A binder at this site has to cover exposed aromatic and aliphatic side chains while satisfying the positive and negative charges scattered among them. The target is a short-chain dehydrogenase/reductase from Paenibacillus, possibly just one domain, and the binder is a nanobody. All structures and outcomes here are computed, not measured.

Target: MTNPKIWFITDSSRGFGRALTEAALRKGDVVIATARNPKSLAGLVETYRDRIYPLALDVSDESAVSQAVEEAKSRYGCLDVVVNNAGYGDIAVRTGMLL

Starting nanobody: QVQLQESGGGLVQAGGSLRLSCAASRSLRGVISLNWYRQPPGMQRELVATILPGVRIKYADSVKGRFTISRDRARNTVYLQMNSLKPEDTGVYYCNAELSRLYTSSSYQYWGQGTQVTVSS

In silico complex, binder last:
Amino acid sequence: MTNPKIWFITDSSRGFGRALTEAALRKGDVVIATARNPKSLAGLVETYRDRIYPLALDVSDESAVSQAVEEAKSRYGCLDVVVNNAGYGDIAVRTGMLL
Amino acid sequence: QVQLQESGGGLVQAGGSLRLSCAASRSLRGVISLNWYRQPPGMQRELVATILPGVRIKYADSVKGRFTISRDRARNTVYLQMNSLKPEDTGVYYCNAELSRLYTSSSYQYWGQGTQVTVSS
């Protein structure tokens, strides 16, 4: 069994981003879960507690996304997976490489 | 709103052991890190051990292999088991918790009042 992975997932409150967030959490991983209104993640926060870190983020602001990723790397010690789910049906996934 | 209370300090001979406890006044949520610091006489406070998310633990080089940090979630308590103590380990030990301010990018830090550890040769 490997150590839990730390994910950063944009648009985690609905759609594909939520499905990924829930799957990662069920596997025992940790998720920094973003949404424009992060209180929409409250149910996941109640269920998974210290394994989910909700964060307000507007994915249309690409400098804000870049800054949030760098701050998360610093604050949480590492990021193993970054999923930038931009909401246009295009998804940029980077795995295993970020920290 | 969170108070941290250390206990378990005291006087011990070199080679001995102590177990420090840090009791939180309530359950901790959004933990970014749980830490033990120490302040040796006449020196600045230094990080000794930390628990990070994903069950990642780090130690200062000077204590690796001798100290173990752990957490009892049910008792809201963080421990520092200190074995093979040396006079250099003398100092005031402080518990620290950094908690995420949920739904924001900011955090809270909480500090205990400290407990004295004195290791005689």

Numbering is sequential along each chain, with no antibody scheme. Mutations are always in the binder and are made on the working design, meaning the best so far.

The first design combines L28S and R56G. In CDR1, L28 grazes target D50. In CDR2, R56 salt-bridges target D80, hydrogen-bonds to the P4 backbone and rests against C78. The pair renders the binder far less potent in the prediction. No reliable pose emerges, plausibly because glycine cannot replace arginine's side-chain contacts.

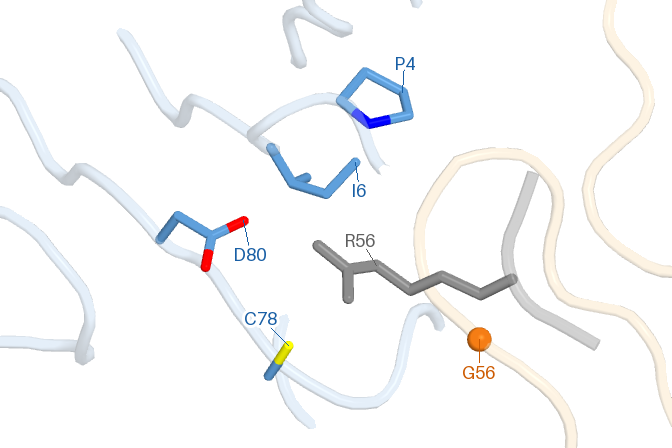
R56G, with the old side chain gray, the new residue orange, and target P4, I6, C78 and D80 blue. These views use one predicted model apiece and draw its polar contacts as dashes; the text counts only contacts that most of the models share.

Next come R29T, V31N and Y103M. R29 lies against the like-charged target R49, and V31's backbone bonds to target Y53. Y103, in CDR3, covers target P38, K39, A42, V45 and P54. With these in place, predicted binding falls sharply. The complex is too uncertain to read, though the lost aromatic ring is one suspect.

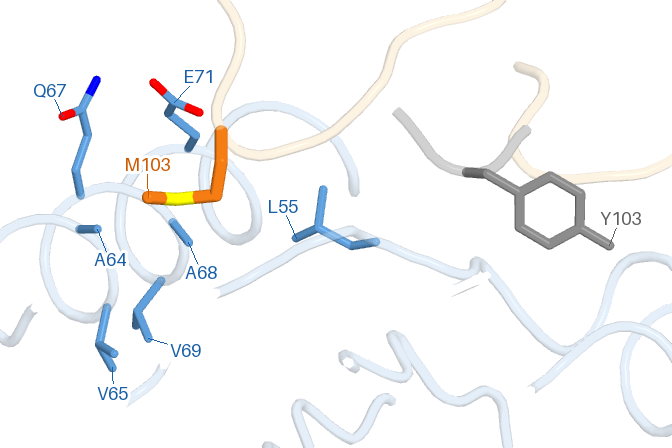
Y103M overlaid on the earlier pose, near target L55, A68 and E71.

V31G and I32Y alter neighbors in CDR1, where V31 bonds to target Y53 and I32 leans on target R75 and Y76. This design is probably much looser than the working design, going by the model. Its placement is unresolved; glycine may slacken the loop, or tyrosine may be too bulky.

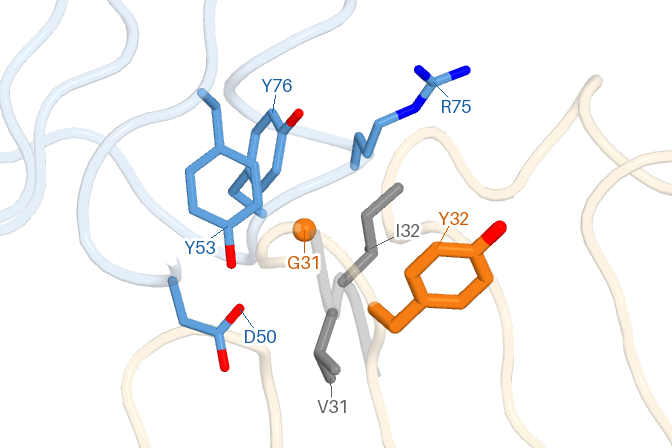
I32Y and V31G overlaid on the earlier pose, with target D50, Y53, R75 and Y76.

L28Y and R56S revisit the leucine beside target D50 and the arginine paired with target D80. The variant is predicted to be a much weaker binder and has no dependable pose. Both designs lacking R56 fare badly, suggesting that it matters, although both also change L28.

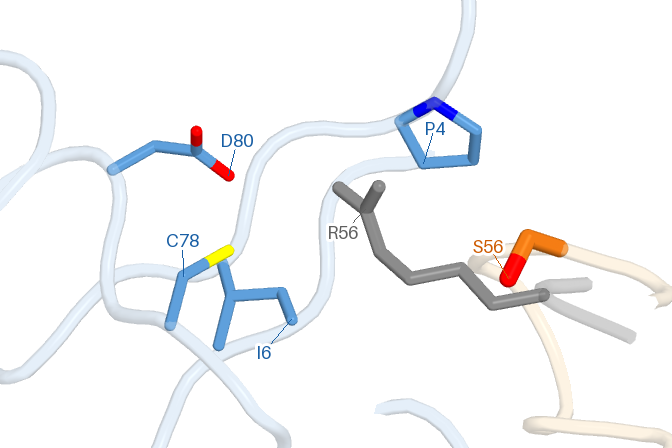
R56S beside target P4, I6, C78 and D80.

In CDR3, S100D changes a serine touching target Y53, and Q109N a residue with no lasting contact. Together they are predicted to make the nanobody bind better. D100 keeps the Y53 contact and salt-bridges target R75, which also gains a hydrogen bond from binder S107. Engaging that arginine is the likely benefit, and both mutations enter the working design.

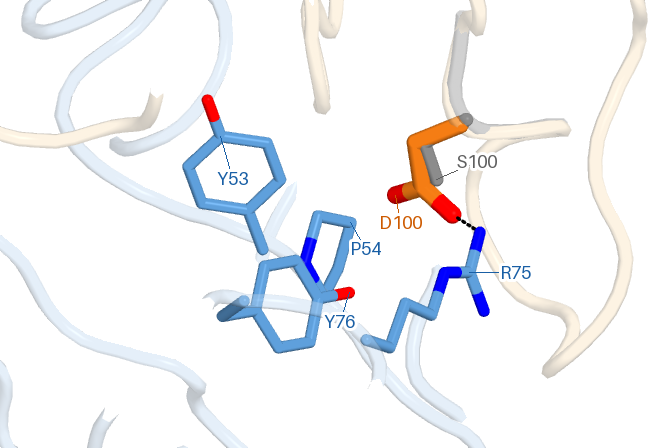
S100D with target Y53, P54, R75 and Y76.

Y103F and S105D change the tyrosine now against target P38, K39 and P54 and a serine whose backbone bonds to target R75. The result is expected to be far inferior in binding. F103 still covers its patch, but D105 only brushes R75, and binder S107 loses its bond there. An acid near R75 is apparently not enough without suitable geometry.

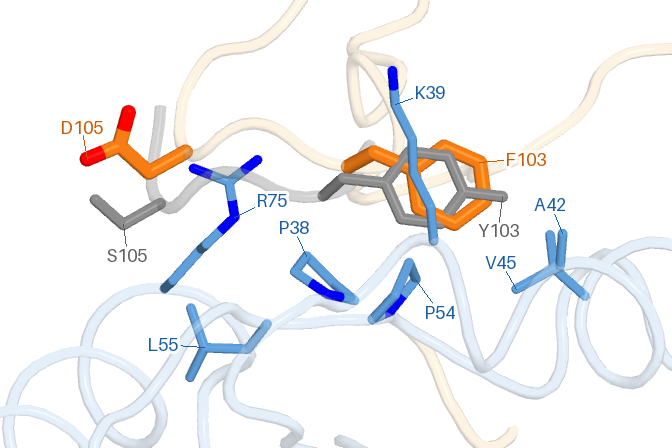
Y103F and S105D with target P38, K39, P54 and R75.

T104F and S106W enlarge CDR3, where T104 skims target P54 and L55 and the S106 backbone bonds to target R75. They render the binder much less potent, as modelled. No trustworthy pose results, perhaps because the loop cannot fit these rings.

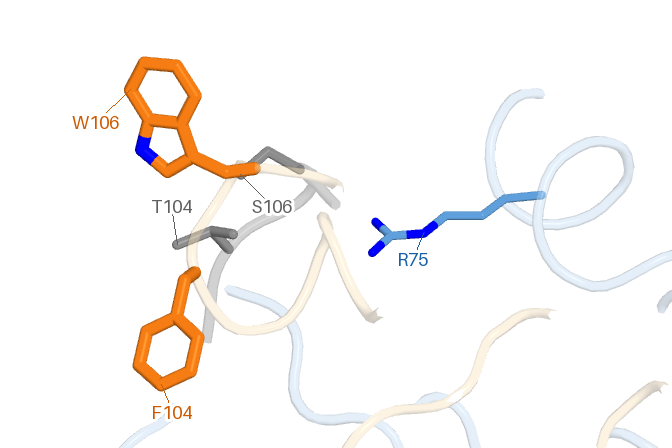
S106W and T104F overlaid on the earlier pose, near target R75.

R29P and S106N replace the arginine against target R49 and that same serine at target R75. With both present, computed binding falls. P29 only grazes target D50, and although N106 keeps its backbone bond, binder S107 lets go of R75. Those losses may outweigh any relief of charge repulsion.

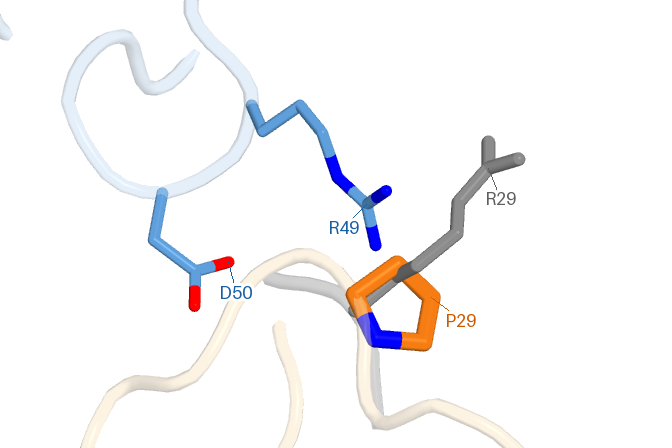
R29P beside target R49 and D50.

D100N and S105T change residues that hold target R75 by a salt bridge and a backbone bond, respectively. The prediction is probably looser binding. T105 keeps its bond and reaches target L55 and E71, and binder Y103 gains backbone bonds to target P54 and A56. However, R75 loses both the salt bridge and its bond to binder S107, which may cost more.

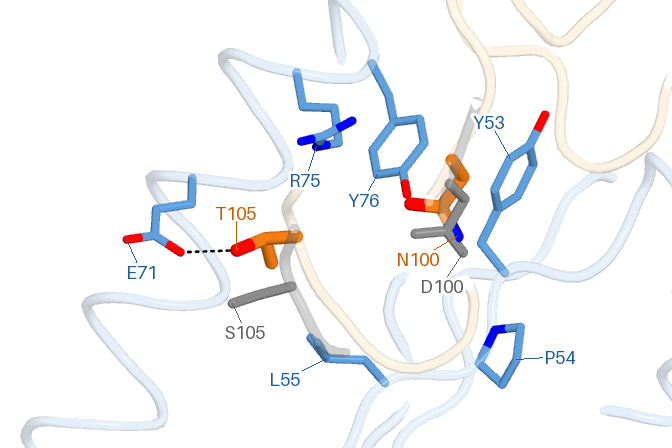
D100N and S105T with target Y53, L55, E71 and R75.

V31G and S105G strip the side chains from residues whose backbones bond to target Y53 and R75. This variant is a far weaker binder by computation. It cannot be placed with confidence, possibly because glycine leaves those backbones too mobile.

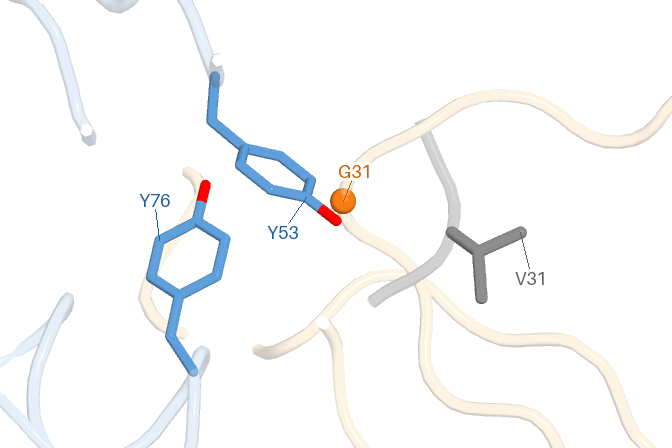
V31G overlaid on the earlier pose, with target Y53 and Y76.

R29I and L102W replace the arginine at target R49 and a CDR3 leucine nestled against target V45 and P54. They are predicted to make the nanobody bind much worse. There is no credible pose to explain why, though tryptophan could overfill the leucine's space.

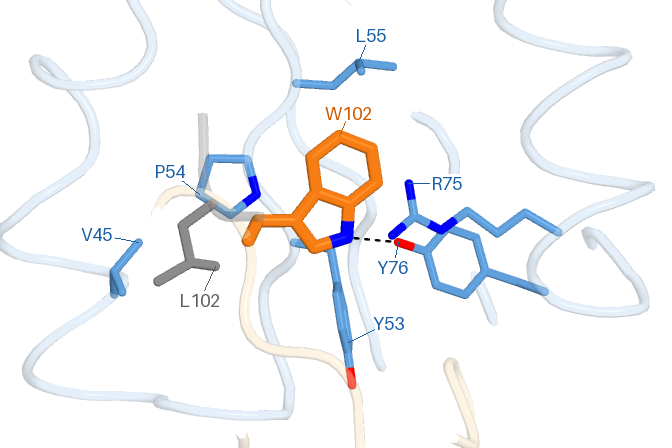
L102W among target V45, Y53, P54 and L55.

R29N, V55G and D100N change the arginine facing target R49, a CDR2 valine without steady contacts, and the aspartate paired with target R75. In predicted binding, this design is superior to the working design. N29 hydrogen-bonds to R49, N100 hydrogen-bonds to R75, and binder Y103 pairs its backbone with those of target P54 and A56. Replacing repulsion with a hydrogen bond plausibly helps, and the salt bridge at binder position 100 appears dispensable while R75 stays engaged. All three mutations carry forward.

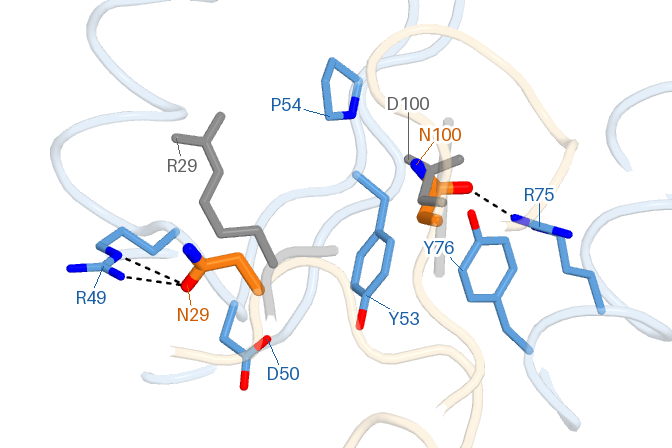
D100N and R29N with target R49, D50, Y53 and R75.

I32D and Y103L alter the isoleucine now against target Y53, R75 and Y76 and the tyrosine lying across target P38, K39 and P54. They render the binder far less potent in the model. The pose is undetermined, but burying a charge and removing a broad ring could each hurt.

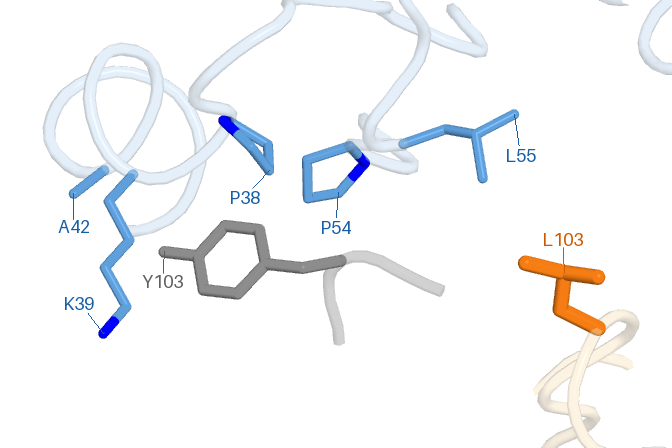
Y103L overlaid on the earlier pose, with target P38, K39, A42 and P54.

In CDR1, S27E changes a serine with no steady partner, and L28Y the leucine grazing target D50. With these in place, predicted binding rises. E27 salt-bridges target R49, binder N29 settles against D50, and Y28 stays peripheral. The new charge pair is the likelier cause, and both mutations join the working design.

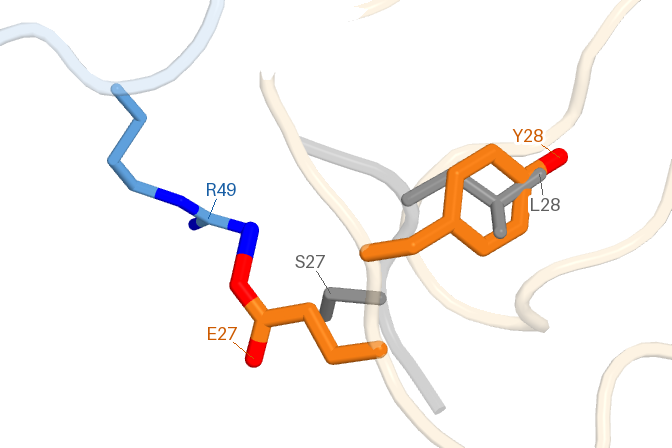
S27E and L28Y near target R49.

G30Y and S107Q replace a glycine whose backbone bonds to target D50 and the serine bonded to target R75. Modelling marks this design as probably much looser. Y30 keeps the backbone bond and reaches target V45 and R49, but binder E27 loses its salt bridge and Q107 scarcely meets R75. The added packing seems a poor trade for those polar links.

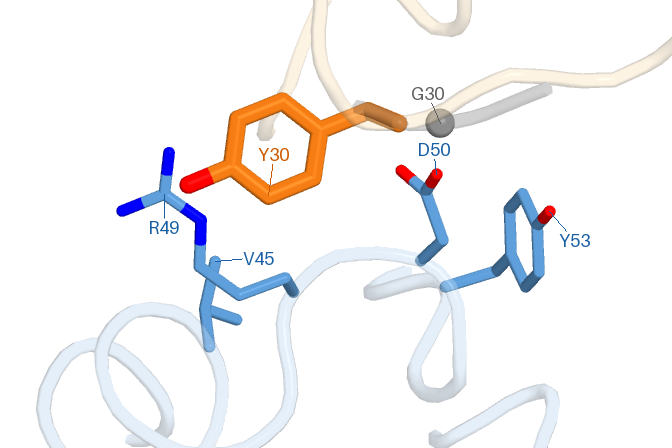
G30Y with target V45, R49, D50 and Y53.

E27W and P53M replace the glutamate paired with target R49 and a CDR2 proline resting on target Y76. This variant is computed to be a much weaker binder. M53 spreads over target I6, V30, Y53 and Y76, but the salt bridge disappears, as does binder G30's bond to target D50. Again, more nonpolar contact apparently fails to compensate.

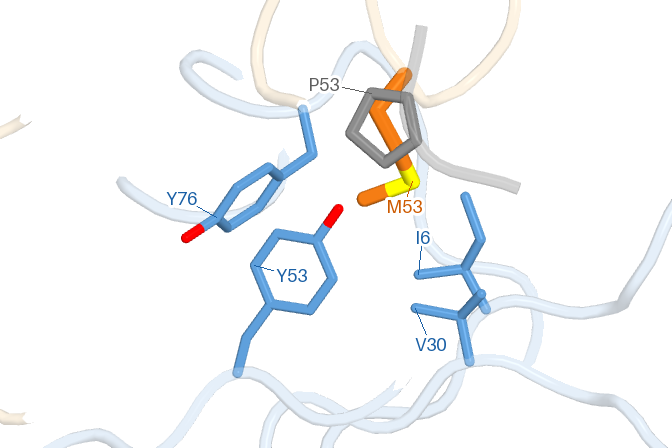
P53M among target I6, V30, Y53 and Y76.

P53K and R101K change that same proline and a CDR3 arginine that just reaches target R75. They presumably leave the binder far inferior, judging by the prediction. No convincing pose is found; lysine may be ill suited to the largely nonpolar patch around target Y76.

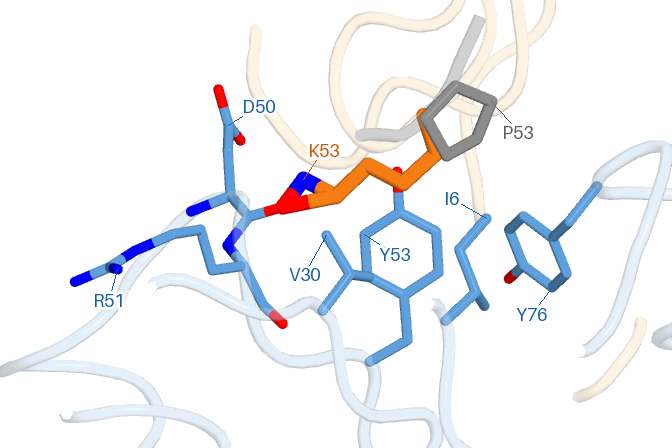
P53K with target I6, V30, D50, Y53 and Y76.

The best design overall carries S27E, L28Y, R29N, V55G, S100N and Q109N, and is predicted to bind far better than the start.

Final nanobody: QVQLQESGGGLVQAGGSLRLSCAASREYNGVISLNWYRQPPGMQRELVATILPGGRIKYADSVKGRFTISRDRARNTVYLQMNSLKPEDTGVYYCNAELNRLYTSSSYNYWGQGTQVTVSS

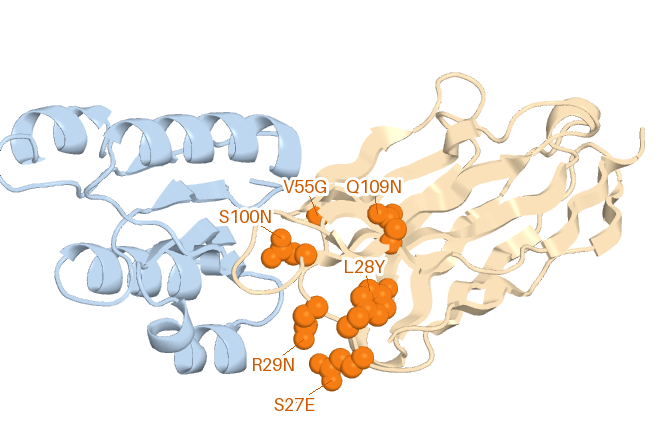
The final complex, with the target pale blue, the binder pale orange and side chains that differ from the start as orange spheres.

The predictions favor well-placed polar partners for the target's charges. Target R49 suits an acid at binder position 27 and a neutral amide at 29. Target R75 suits aspartate or asparagine at binder position 100, provided it makes contact, along with serines at 105 to 107. Binder R56 pairs with target D80, while the binder's framework R71 and R73 pair with target D50.

Between these charges, the models favor keeping binder G30 and V31 for backbone bonds, I32 and P53 for compact packing against the target's tyrosines, and L102 and Y103 over the patch around target P54. They disfavor glycine at binder position 31, charges at 32 or 53, and added bulk that comes at the expense of polar contacts. Since every design changes several residues, these single-position preferences remain inferences.